The binder covers a largely helical surface of shikimate kinase from an unclassified Candidatus Omnitrophota bacterium. Two neighboring helices present a small hydrophobic patch bordered by charged side chains, and beside them a strand offers its backbone for hydrogen bonding. The binder is a nanobody of 123 residues, with positions numbered sequentially rather than by an antibody scheme.

Target sequence: MGTGKTRIGKMLAKRLNRPMVDVDRYIEVSAKKKISEIFRKDGEAFFRNLEKEAIHEICERQAIVITTGGGAALNPENLTTLKSSGWVVGLSASPETIYCRVKDSNHRPLLDGKDKLKEIERLLEIRKPYYEKADFYFETDGKSPAQMADIILKTLAGKI

Starting nanobody: QVQLQESGGGLVQAGGSLRLTCALSERTSSTLLLGWFRQPPGKEREFVASLYWRKGTTHYTDSVKGRFTISRDNAENTLYLQMNSLKTEDTAVYYCAAIVLRPGGEVEDFSYWGQGTQVTVSS

This is the structural model for those sequences.
């Protein structure tokens, strides 16, 4: 969520000469629906089951870069599946950094920046204990995607 | 490179059944997602069904739920579409499609397609 994981994932995949699969995109293509529509029509529980099944499907492959949505780690089974197939890298950013990366402008009136930022802080606090169970955990504040990719590759050197 | 070959199309009366087959040329370990699409006369190609290659999870467009079943046979590298209770509006060219992993590539959408097989449902 606003951590730049997709751009970092693309750079990792390029530098490793490996394919990349984004779990959310995989679900959207398989269902021919956007995730927002799946939530609205079928509910969050239905989406979380699809997410679990997609992760299982994707993790049957080796030598790939997988990117997930921010809520994926909240299901411990997903984290177990990911860790059993490879190295799990958690990425985080401060609430302020996430707010700046995520535009909230749509056609409808929006909450002020403090209310949006407070919601981001709440979500991060709920998710933090699950992200810290990753094999490696990195703060992305003040780093470009390229810089972050370099740091991750250096950490993974010899392990992959 | 993966190649897809559909077969099993033909003429059938409304209420009847057909089974479409899609043979894949490449090893199944690289295949992430398989699907069936159809192009009705004068219309754009539309989604019918998809299947996760290993897990077997399926999705269907609403108009075919309960009538069509997507399945696969891993040993034969084959995808199926069992079409029951066919209706005249099911008349279309049916296409098999796949997402396959490639080094240096990002998975974005179905990118491997067969040539299609005609299904005609008469009243």
């Amino acid at each position: 969520m606003g951590t730049g994981k997709t751009r970092i994932g693309k750079m990792l995949a390029k530098r490793l000469n490996r394919p990349m699969v984004d779990v959310d995109r995989y679900i959207e293509v398989s269902a021919k629906k956007k995730i927002s529509e799946i939530f609205r029509k079928d509910g969050e529980a239905f989406f979380r089951n699809l997410e679990k099944e997609a992760i299982h499907e994707i993790c049957e492959r080796q030598a790939i870069v997988i990117t997930t949505g921010g809520g994926a780690a909240l299901n411990p089974e997903n984290l177990t599946t990911l860790k059993s197939s490879g190295w799990v890298v958690g990425l985080s950013a401060s609430p302020e950094t996430i707010y700046c990366r995520v535009k909230d402008s749509n056609h409808r009136p929006l909450l002020d920046g403090k209310d949006k930022l407070k919601e981001i802080e709440r979500l991060l606090e709920i998710r933090k204990p699950y992200y810290e169970k990753a094999d490696f955990y990195f703060e992305t504040d003040g780093k470009s995607p390229a810089q972050m990719a370099d740091i991750i590759l250096k950490t993974l050197a010899g392990k992959i | 490179q993966v190649q897809l070959q559909e077969s099993g199309g033909g003429l059938v009366q409304a209420g009847g059944s057909l089974r479409l087959t899609c043979a894949l040329s490449e090893r199944t370990s690289s295949t992430l997602l398989l699907g069936w699409f159809r192009q009705p006369p004068g219309k754009e190609r539309e989604f019918v069904a998809s299947l996760y290659w290993r897990k077997g999870t399926t999705h269907y467009t609403d108009s075919v739920k309960g009538r069509f079943t997507i399945s696969r046979d891993n040993a034969e590298n084959t995808l199926y579409l069992q079409m029951n209770s066919l209706k005249t509006e099911d008349t279309a060219v049916y296409y098999c499609a796949a997402i396959v992993l490639r080094p240096g590539g990002e998975v974005e959408d179905f990118s491997y397609w067969g040539q299609g097989t005609q299904v005609t449902v008469s009243s």

The nanobody's three binding loops divide this surface. CDR1 sets Leu32 against target Val21, Tyr26 and Arg61. CDR2 lies along the helix bearing target Glu53, Glu57 and Glu60, while CDR3 pairs its backbone with that of target Arg18 and Met20. All structures, and all gains or losses in binding, are computed rather than measured. Each trial modifies the working design, the best sequence found up to that point.

Trial 1 makes the substitutions L32Y/Y52K/G104L/F110G, and the variant shows greatly reduced predicted binding. No reliable model of its complex emerges, so only the old contacts can guide interpretation. In the binder, Leu32 occupies the hydrophobic patch, Tyr52 spans both helices, Gly104 bonds to the target backbone, and Phe110 rests on target Val29. Disturbing all three loops may remove too much support, but no single substitution can be blamed. The starting sequence remains the working design.

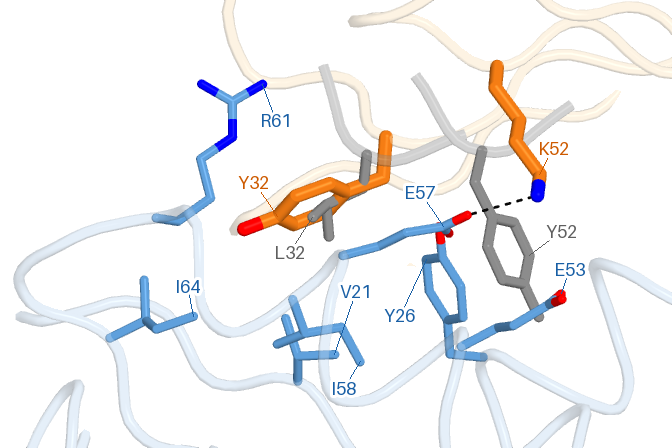
L32Y and Y52K near target Tyr26, Glu57 and Arg61, with old side chains in gray, new ones in orange and target residues in blue. Here and below, any dashes link polar atoms that lie close in one sampled model; the description keeps to bonds found in a majority of the models.

Trial 2 introduces L32D/V107P: predicted binding goes down sharply, and the variant cannot be placed with confidence. Aspartate brings a charge to the site where leucine met target Val21 and Tyr26. In CDR3, Val107 shares a backbone hydrogen bond with target Met20, whereas proline lacks an amide hydrogen and restricts the chain. Either change could be damaging, and both are discarded.

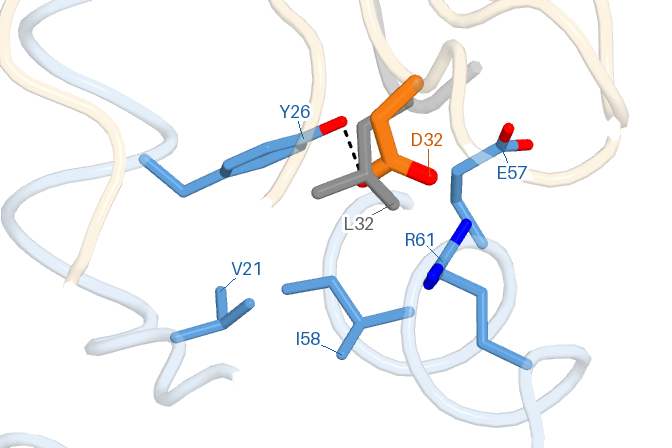
L32D beside target Val21, Tyr26 and Arg61.

Trial 3 tests Y52V/V107N; relative to the working design, computed binding deteriorates severely. Again there is no dependable structure. Valine is probably too short to reproduce the reach of binder Tyr52 from target Tyr26 to Glu57, and asparagine puts a polar group where binder Val107 touched target Val21. The pair is dropped, with their separate effects unresolved.

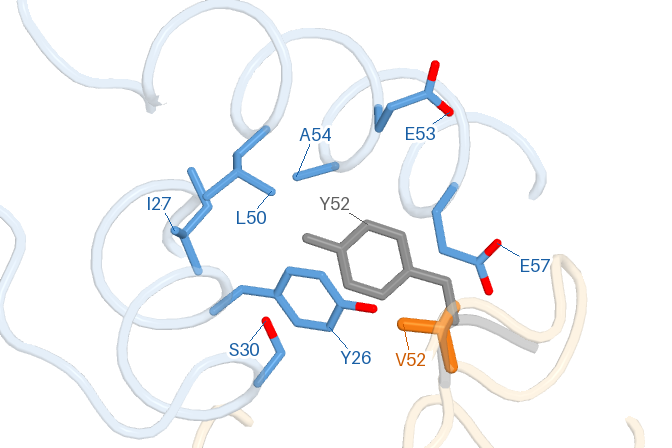
Y52V among target Tyr26, Ser30, Glu53, Ala54 and Glu57.

In trial 4, modelled binding strength for S29R/K55R is higher than for the working design. In CDR1, Ser29 only grazed target Arg61, while Arg29 hydrogen bonds to it through the binder backbone and also reaches the backbone of target Glu60. In CDR2, Arg55 preserves the lysine's contacts with target Glu57, lies against His56 and forms a salt bridge with Glu53. Arginine's long reach and broad charged group plausibly suit this acidic helix, although the gain belongs to the pair. Both are carried forward.

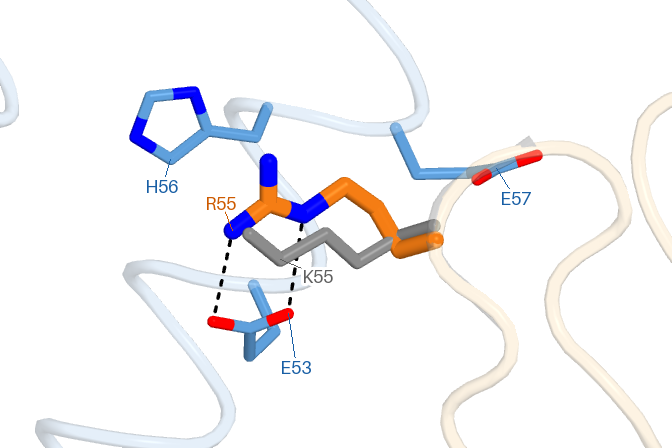
K55R alongside target Glu53, His56 and Glu57.

The Y52M/G105K variant of trial 5 is predicted to bind the target better. Binder Met52 gives up the tyrosine's contacts with target Ser30 but still touches Tyr26, Glu53, Ala54 and Glu57. Nearby, binder His59 gains a hydrogen bond to the backbone of target Ser30, while binder Ser50 loses its packing there. In CDR3, Lys105 retains the glycine's backbone bond to target Met20. Flexible methionine may settle more easily between the helices, but the contacts do not show which substitution helps. Both enter the working design.

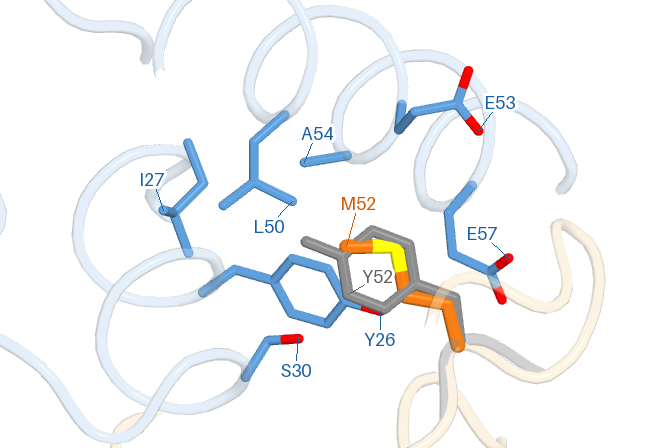
Y52M with target Tyr26, Ser30, Glu53, Ala54 and Glu57.

With R29S/T31I/M52W/R55Y in trial 6, binding is expected to stay level with the working design. Binder positions 29 and 31 keep their backbone bonds to target Arg61. The large ring of Trp52 adds contact with target Leu50 and a hydrogen bond to target Ser30, while Tyr55 stays against target Glu53 without the salt bridge. Gains and losses may cancel, and the working design is unchanged.

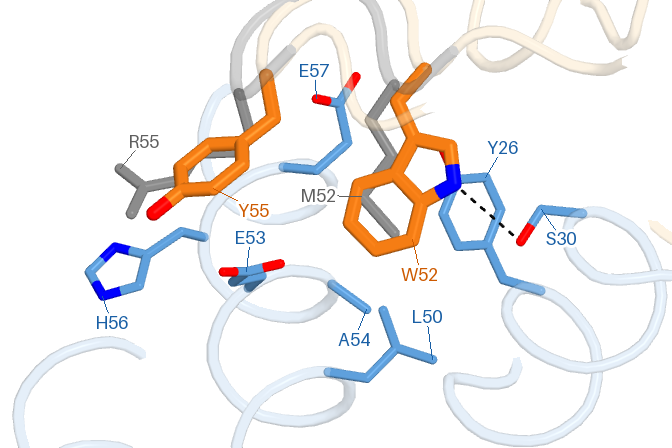
M52W and R55Y facing target Tyr26, Ser30, Leu50, Glu53 and Glu57.

The R102E/E108D variant of trial 7 shows essentially unchanged predicted binding. CDR3 position 102 only brushes target Arg18 and Pro19, which may explain why it accepts a charge reversal. Binder Asp108 keeps the backbone bond to target Arg25 and adds a salt bridge to it, without an evident net benefit. Neither substitution is adopted.

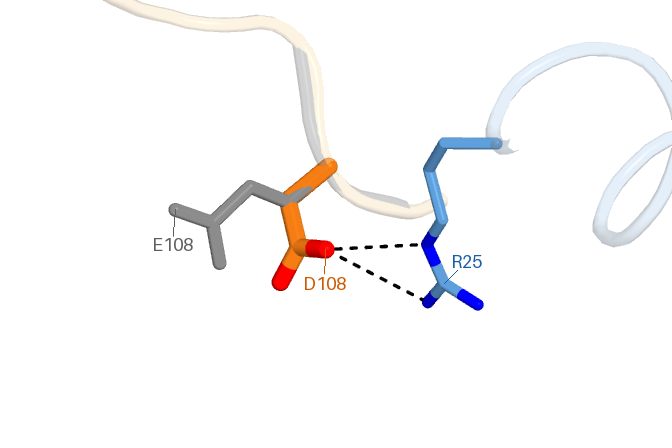
E108D next to target Arg25.

Trial 8 combines S30G/E108D: predicted binding stays put, as does the working design. Binder position 30, in CDR1, has no lasting target contact as serine or glycine. Asp108 again bridges to target Arg25, while binder Arg54 now lies near the like charge of target Arg61. Surface salt bridges often yield little, because both partners already interact well with water.

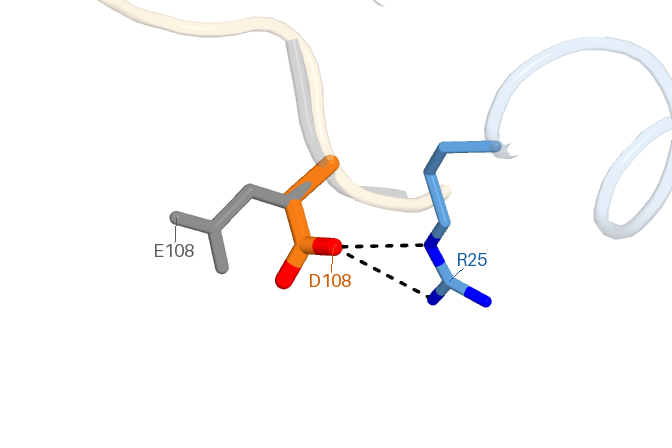
E108D and target Arg25 in the trial 8 variant.

Trial 9 tests L32F/S50N/T57R/K105R; relative to the working design, predicted binding deteriorates greatly. Binder Asn50 and Arg105 preserve the existing hydrogen bonds, and Arg57 in CDR2 converts a hydrogen bond with target Glu53 into a salt bridge. Phe32 reaches target Ile58 but loses the backbone bond to Tyr26. Binder Leu33 also leaves target Tyr26, and Met52 leaves target Glu53 and Ala54. The bulkier residues may be displacing their neighbors, and the set is rejected.

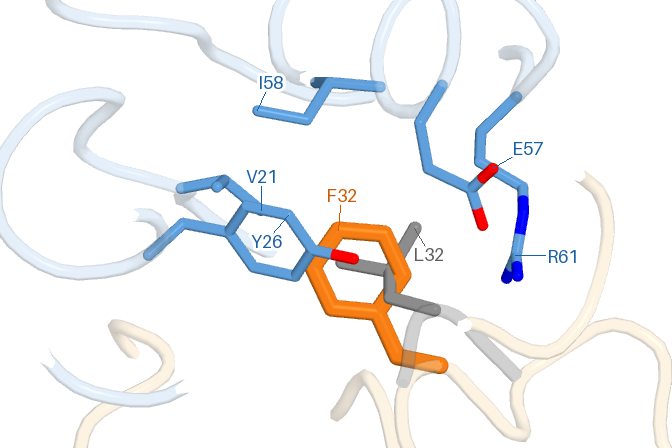
L32F among target Val21, Tyr26, Ile58 and Arg61.

In trial 10, computed binding strength for S50R/R55L/H59Y/R102G is lower than for the working design. Binder Leu55 still lies along the acidic helix but cannot form the salt bridge to target Glu53. In CDR2, Tyr59 gains a hydrogen bond to target Lys33 while surrendering the histidine's contacts with target Ser30 and Leu50. Arg50 adds packing against target Ser30, and Gly102 remains peripheral. Since binder Thr57 also loses its bond to target Glu53, a weakened polar network is a reasonable explanation. None of these changes is kept.

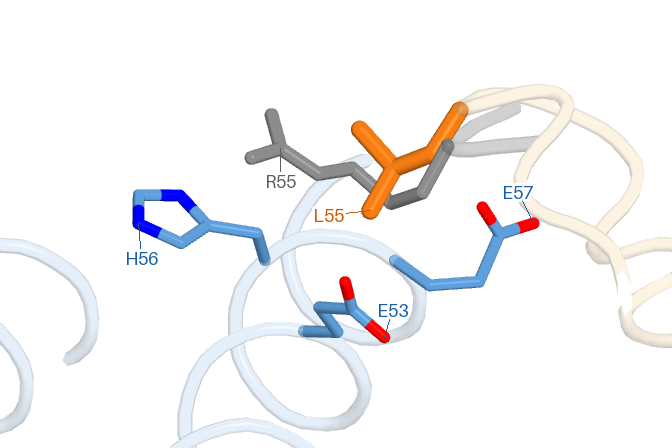
R55L beside target Glu53, His56 and Glu57.

The L32T/P103A variant of trial 11 is predicted to bind about as well as the working design, which it does not replace. Binder Thr32 loses target Val21 but retains contact with Tyr26 and Arg61, including the backbone bond to Tyr26. In CDR3, Ala103 touches target Asn17 as proline did, and Ile99 shifts from target Val29 to Tyr26. A smaller, uncharged residue thus appears tolerable at binder position 32.

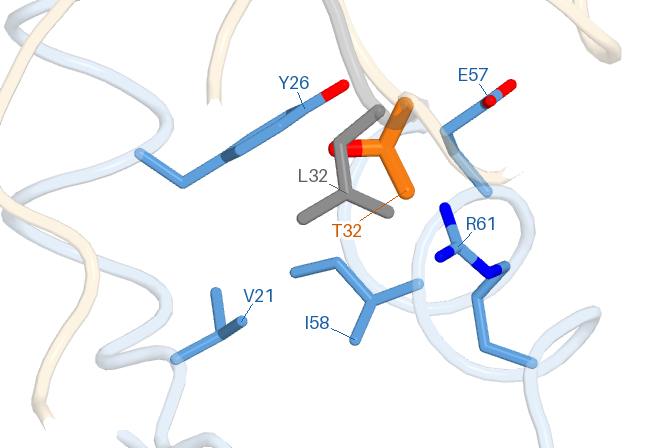
L32T with target Val21, Tyr26 and Arg61.

Once R29D/I99V is introduced in trial 12, binding is expected to remain level. Binder Arg29 is by now anchored only by its backbone bond to target Arg61, and aspartate supplies the same bond despite its opposite charge. The shorter Val99 largely withdraws from target Val29 at no apparent net cost. The working design stands.

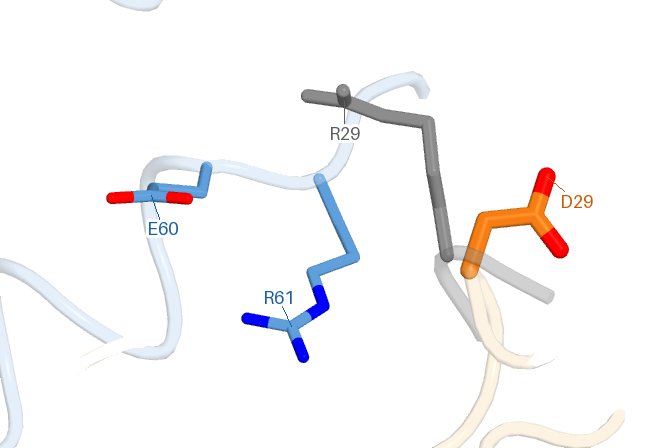
R29D near target Glu60 and Arg61.

The R29E/D109P variant of trial 13 shows about the same predicted binding and is not adopted. Binder Glu29 maintains the backbone bond to target Arg61. In CDR3, Pro109 exchanges a salt bridge with target Arg25 for nonpolar contact with target Val29, and binder Glu108 loses its backbone bond to Arg25. Either the new packing compensates, or those polar contacts contribute little.

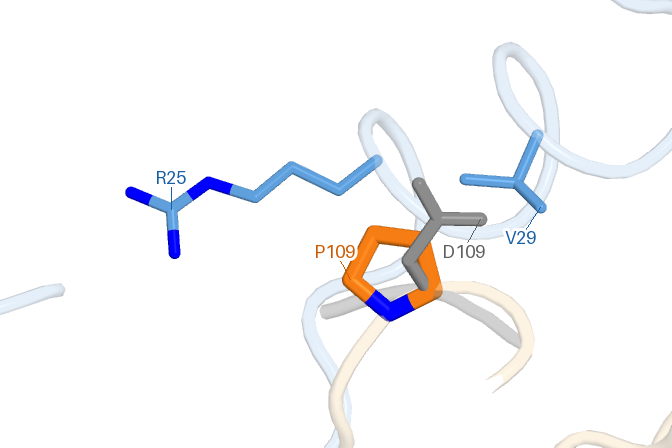
D109P beside target Arg25 and Val29.

Trial 14 introduces L32M/R102Y/G104S/D109N: predicted binding goes down steeply, and no trustworthy bound arrangement is found. The substitutions alter the leucine on the hydrophobic patch, the peripheral Arg102, the glycine bonded to target Arg18 and the aspartate paired with target Arg25. Glycine permits backbone angles that other residues resist, so replacing it may distort CDR3. Trial 1 is consistent with this idea, but neither trial isolates the position. The variant is discarded.

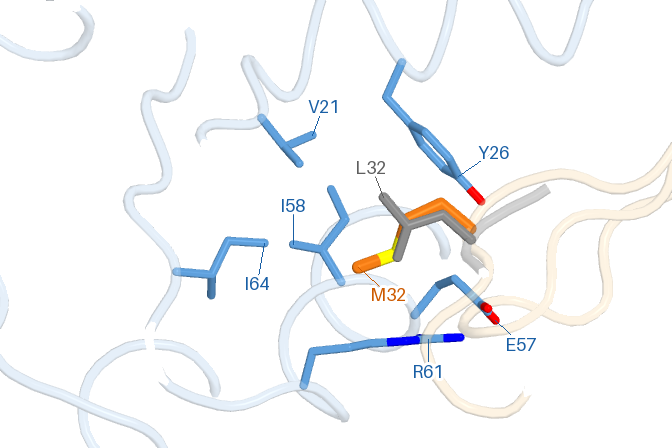
L32M, laid onto the earlier design's pose, near target Val21, Tyr26 and Arg61.

Trial 15 tests R29D/E108D; relative to the working design, computed binding persists essentially unchanged. The backbone bonds to target Arg61 and Arg25 both survive, although binder Val107 loses its packing against target Val21. This time Asp108 makes no salt bridge, which suggests that the interaction is marginal. The working design is retained.

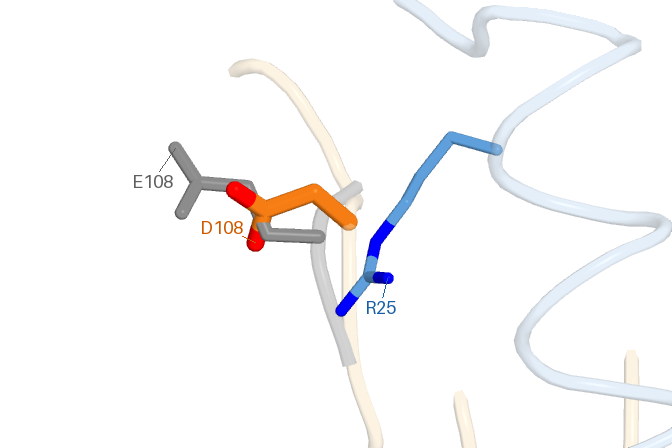
E108D and target Arg25 in the trial 15 variant.

In trial 16, predicted binding strength for T31V/L33A/R102T/E108D is higher than for the working design. In CDR1, Val31 keeps the backbone bond to target Arg61, while Ala33 relinquishes nearly all of the leucine's contact with target Tyr26, Val29 and Ser30. Binder Ile99 now reaches target Tyr26, and framework Phe37 meets target Lys32. Thr102 stays peripheral, and Asp108 takes over from binder Asp109 in bridging to target Arg25. Meanwhile, binder His59 loses its hydrogen bonds to target Ser30, and framework Lys65 approaches the like charge of target Lys33.

The smaller residue at binder position 33 may let the nanobody settle differently. E108D brought no gain in earlier combinations, but no substitution here can be credited alone. All four are carried forward.

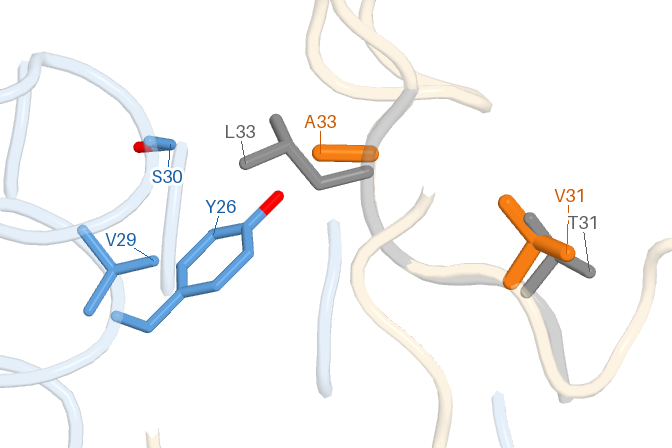
L33A and T31V with target Tyr26, Val29 and Ser30.

With L32F/T57K in trial 17, binding is expected to decrease greatly. Binder Lys57 forms a salt bridge with target Glu53, which threonine now scarcely touches, and Arg55 gains one with target Glu60. However, Phe32 loses the backbone bond to target Tyr26, Met52 separates from target Glu53 and Ala54, and Phe37 leaves target Lys32. As in trial 9, added charge pairs apparently cannot offset a disturbed fit. Both trials couple Phe32 with a long basic residue at binder position 57, so either could be responsible. The pair is rejected.

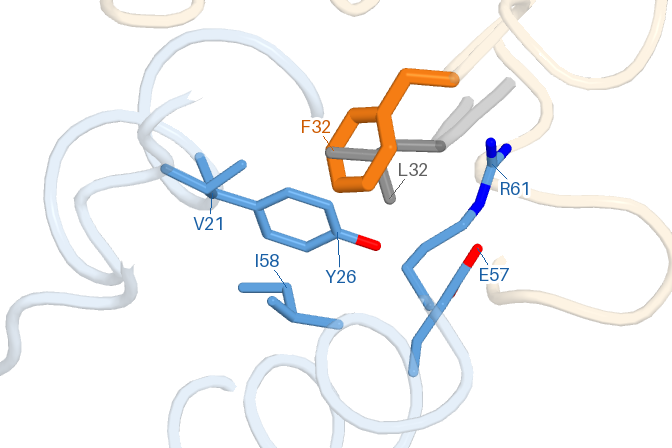
L32F against target Val21, Tyr26 and Arg61.

The best design overall is that of trial 16, which carries S29R/T31V/L33A/Y52M/K55R/R102T/G105K/E108D. It is predicted to bind far better than the starting nanobody, and its interface is modelled with confidence.

Final sequence: QVQLQESGGGLVQAGGSLRLTCALSERTRSVLALGWFRQPPGKEREFVASLMWRRGTTHYTDSVKGRFTISRDNAENTLYLQMNSLKTEDTAVYYCAAIVLTPGKEVDDFSYWGQGTQVTVSS

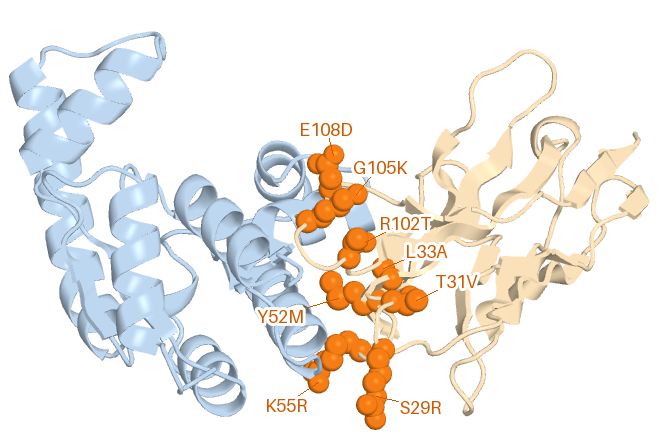
The final complex, with the target in pale blue, the binder in pale orange and side chains that differ from the start as orange spheres.

For this target, the predictions favor moderately sized side chains around its Tyr26. Binder position 32 suits leucine and tolerates threonine, and the best design pairs a small Ala33 with Ile99. Position 52 appears to need a long hydrophobic or aromatic residue that spans the helices, such as methionine, tyrosine or tryptophan. Along the acidic helix, the favored design sets binder Arg54 and Arg55 against target Glu60 and Glu53. It also preserves CDR3 backbone pairing with target Arg18 and Met20 through Gly104, Lys105 and Val107. Binder positions 29 and 31, which bond through their backbone, and the peripheral position 102 allow more variety.

The predictions disfavor combinations that put an aromatic or charged residue at binder position 32, valine or lysine at 52, or a long basic residue at 57, as well as those that replace Gly104 or Val107. These changes were all tested alongside others, so the individual cautions remain inferences. Taken together, they favor preserving central packing and backbone hydrogen bonds over collecting additional salt bridges.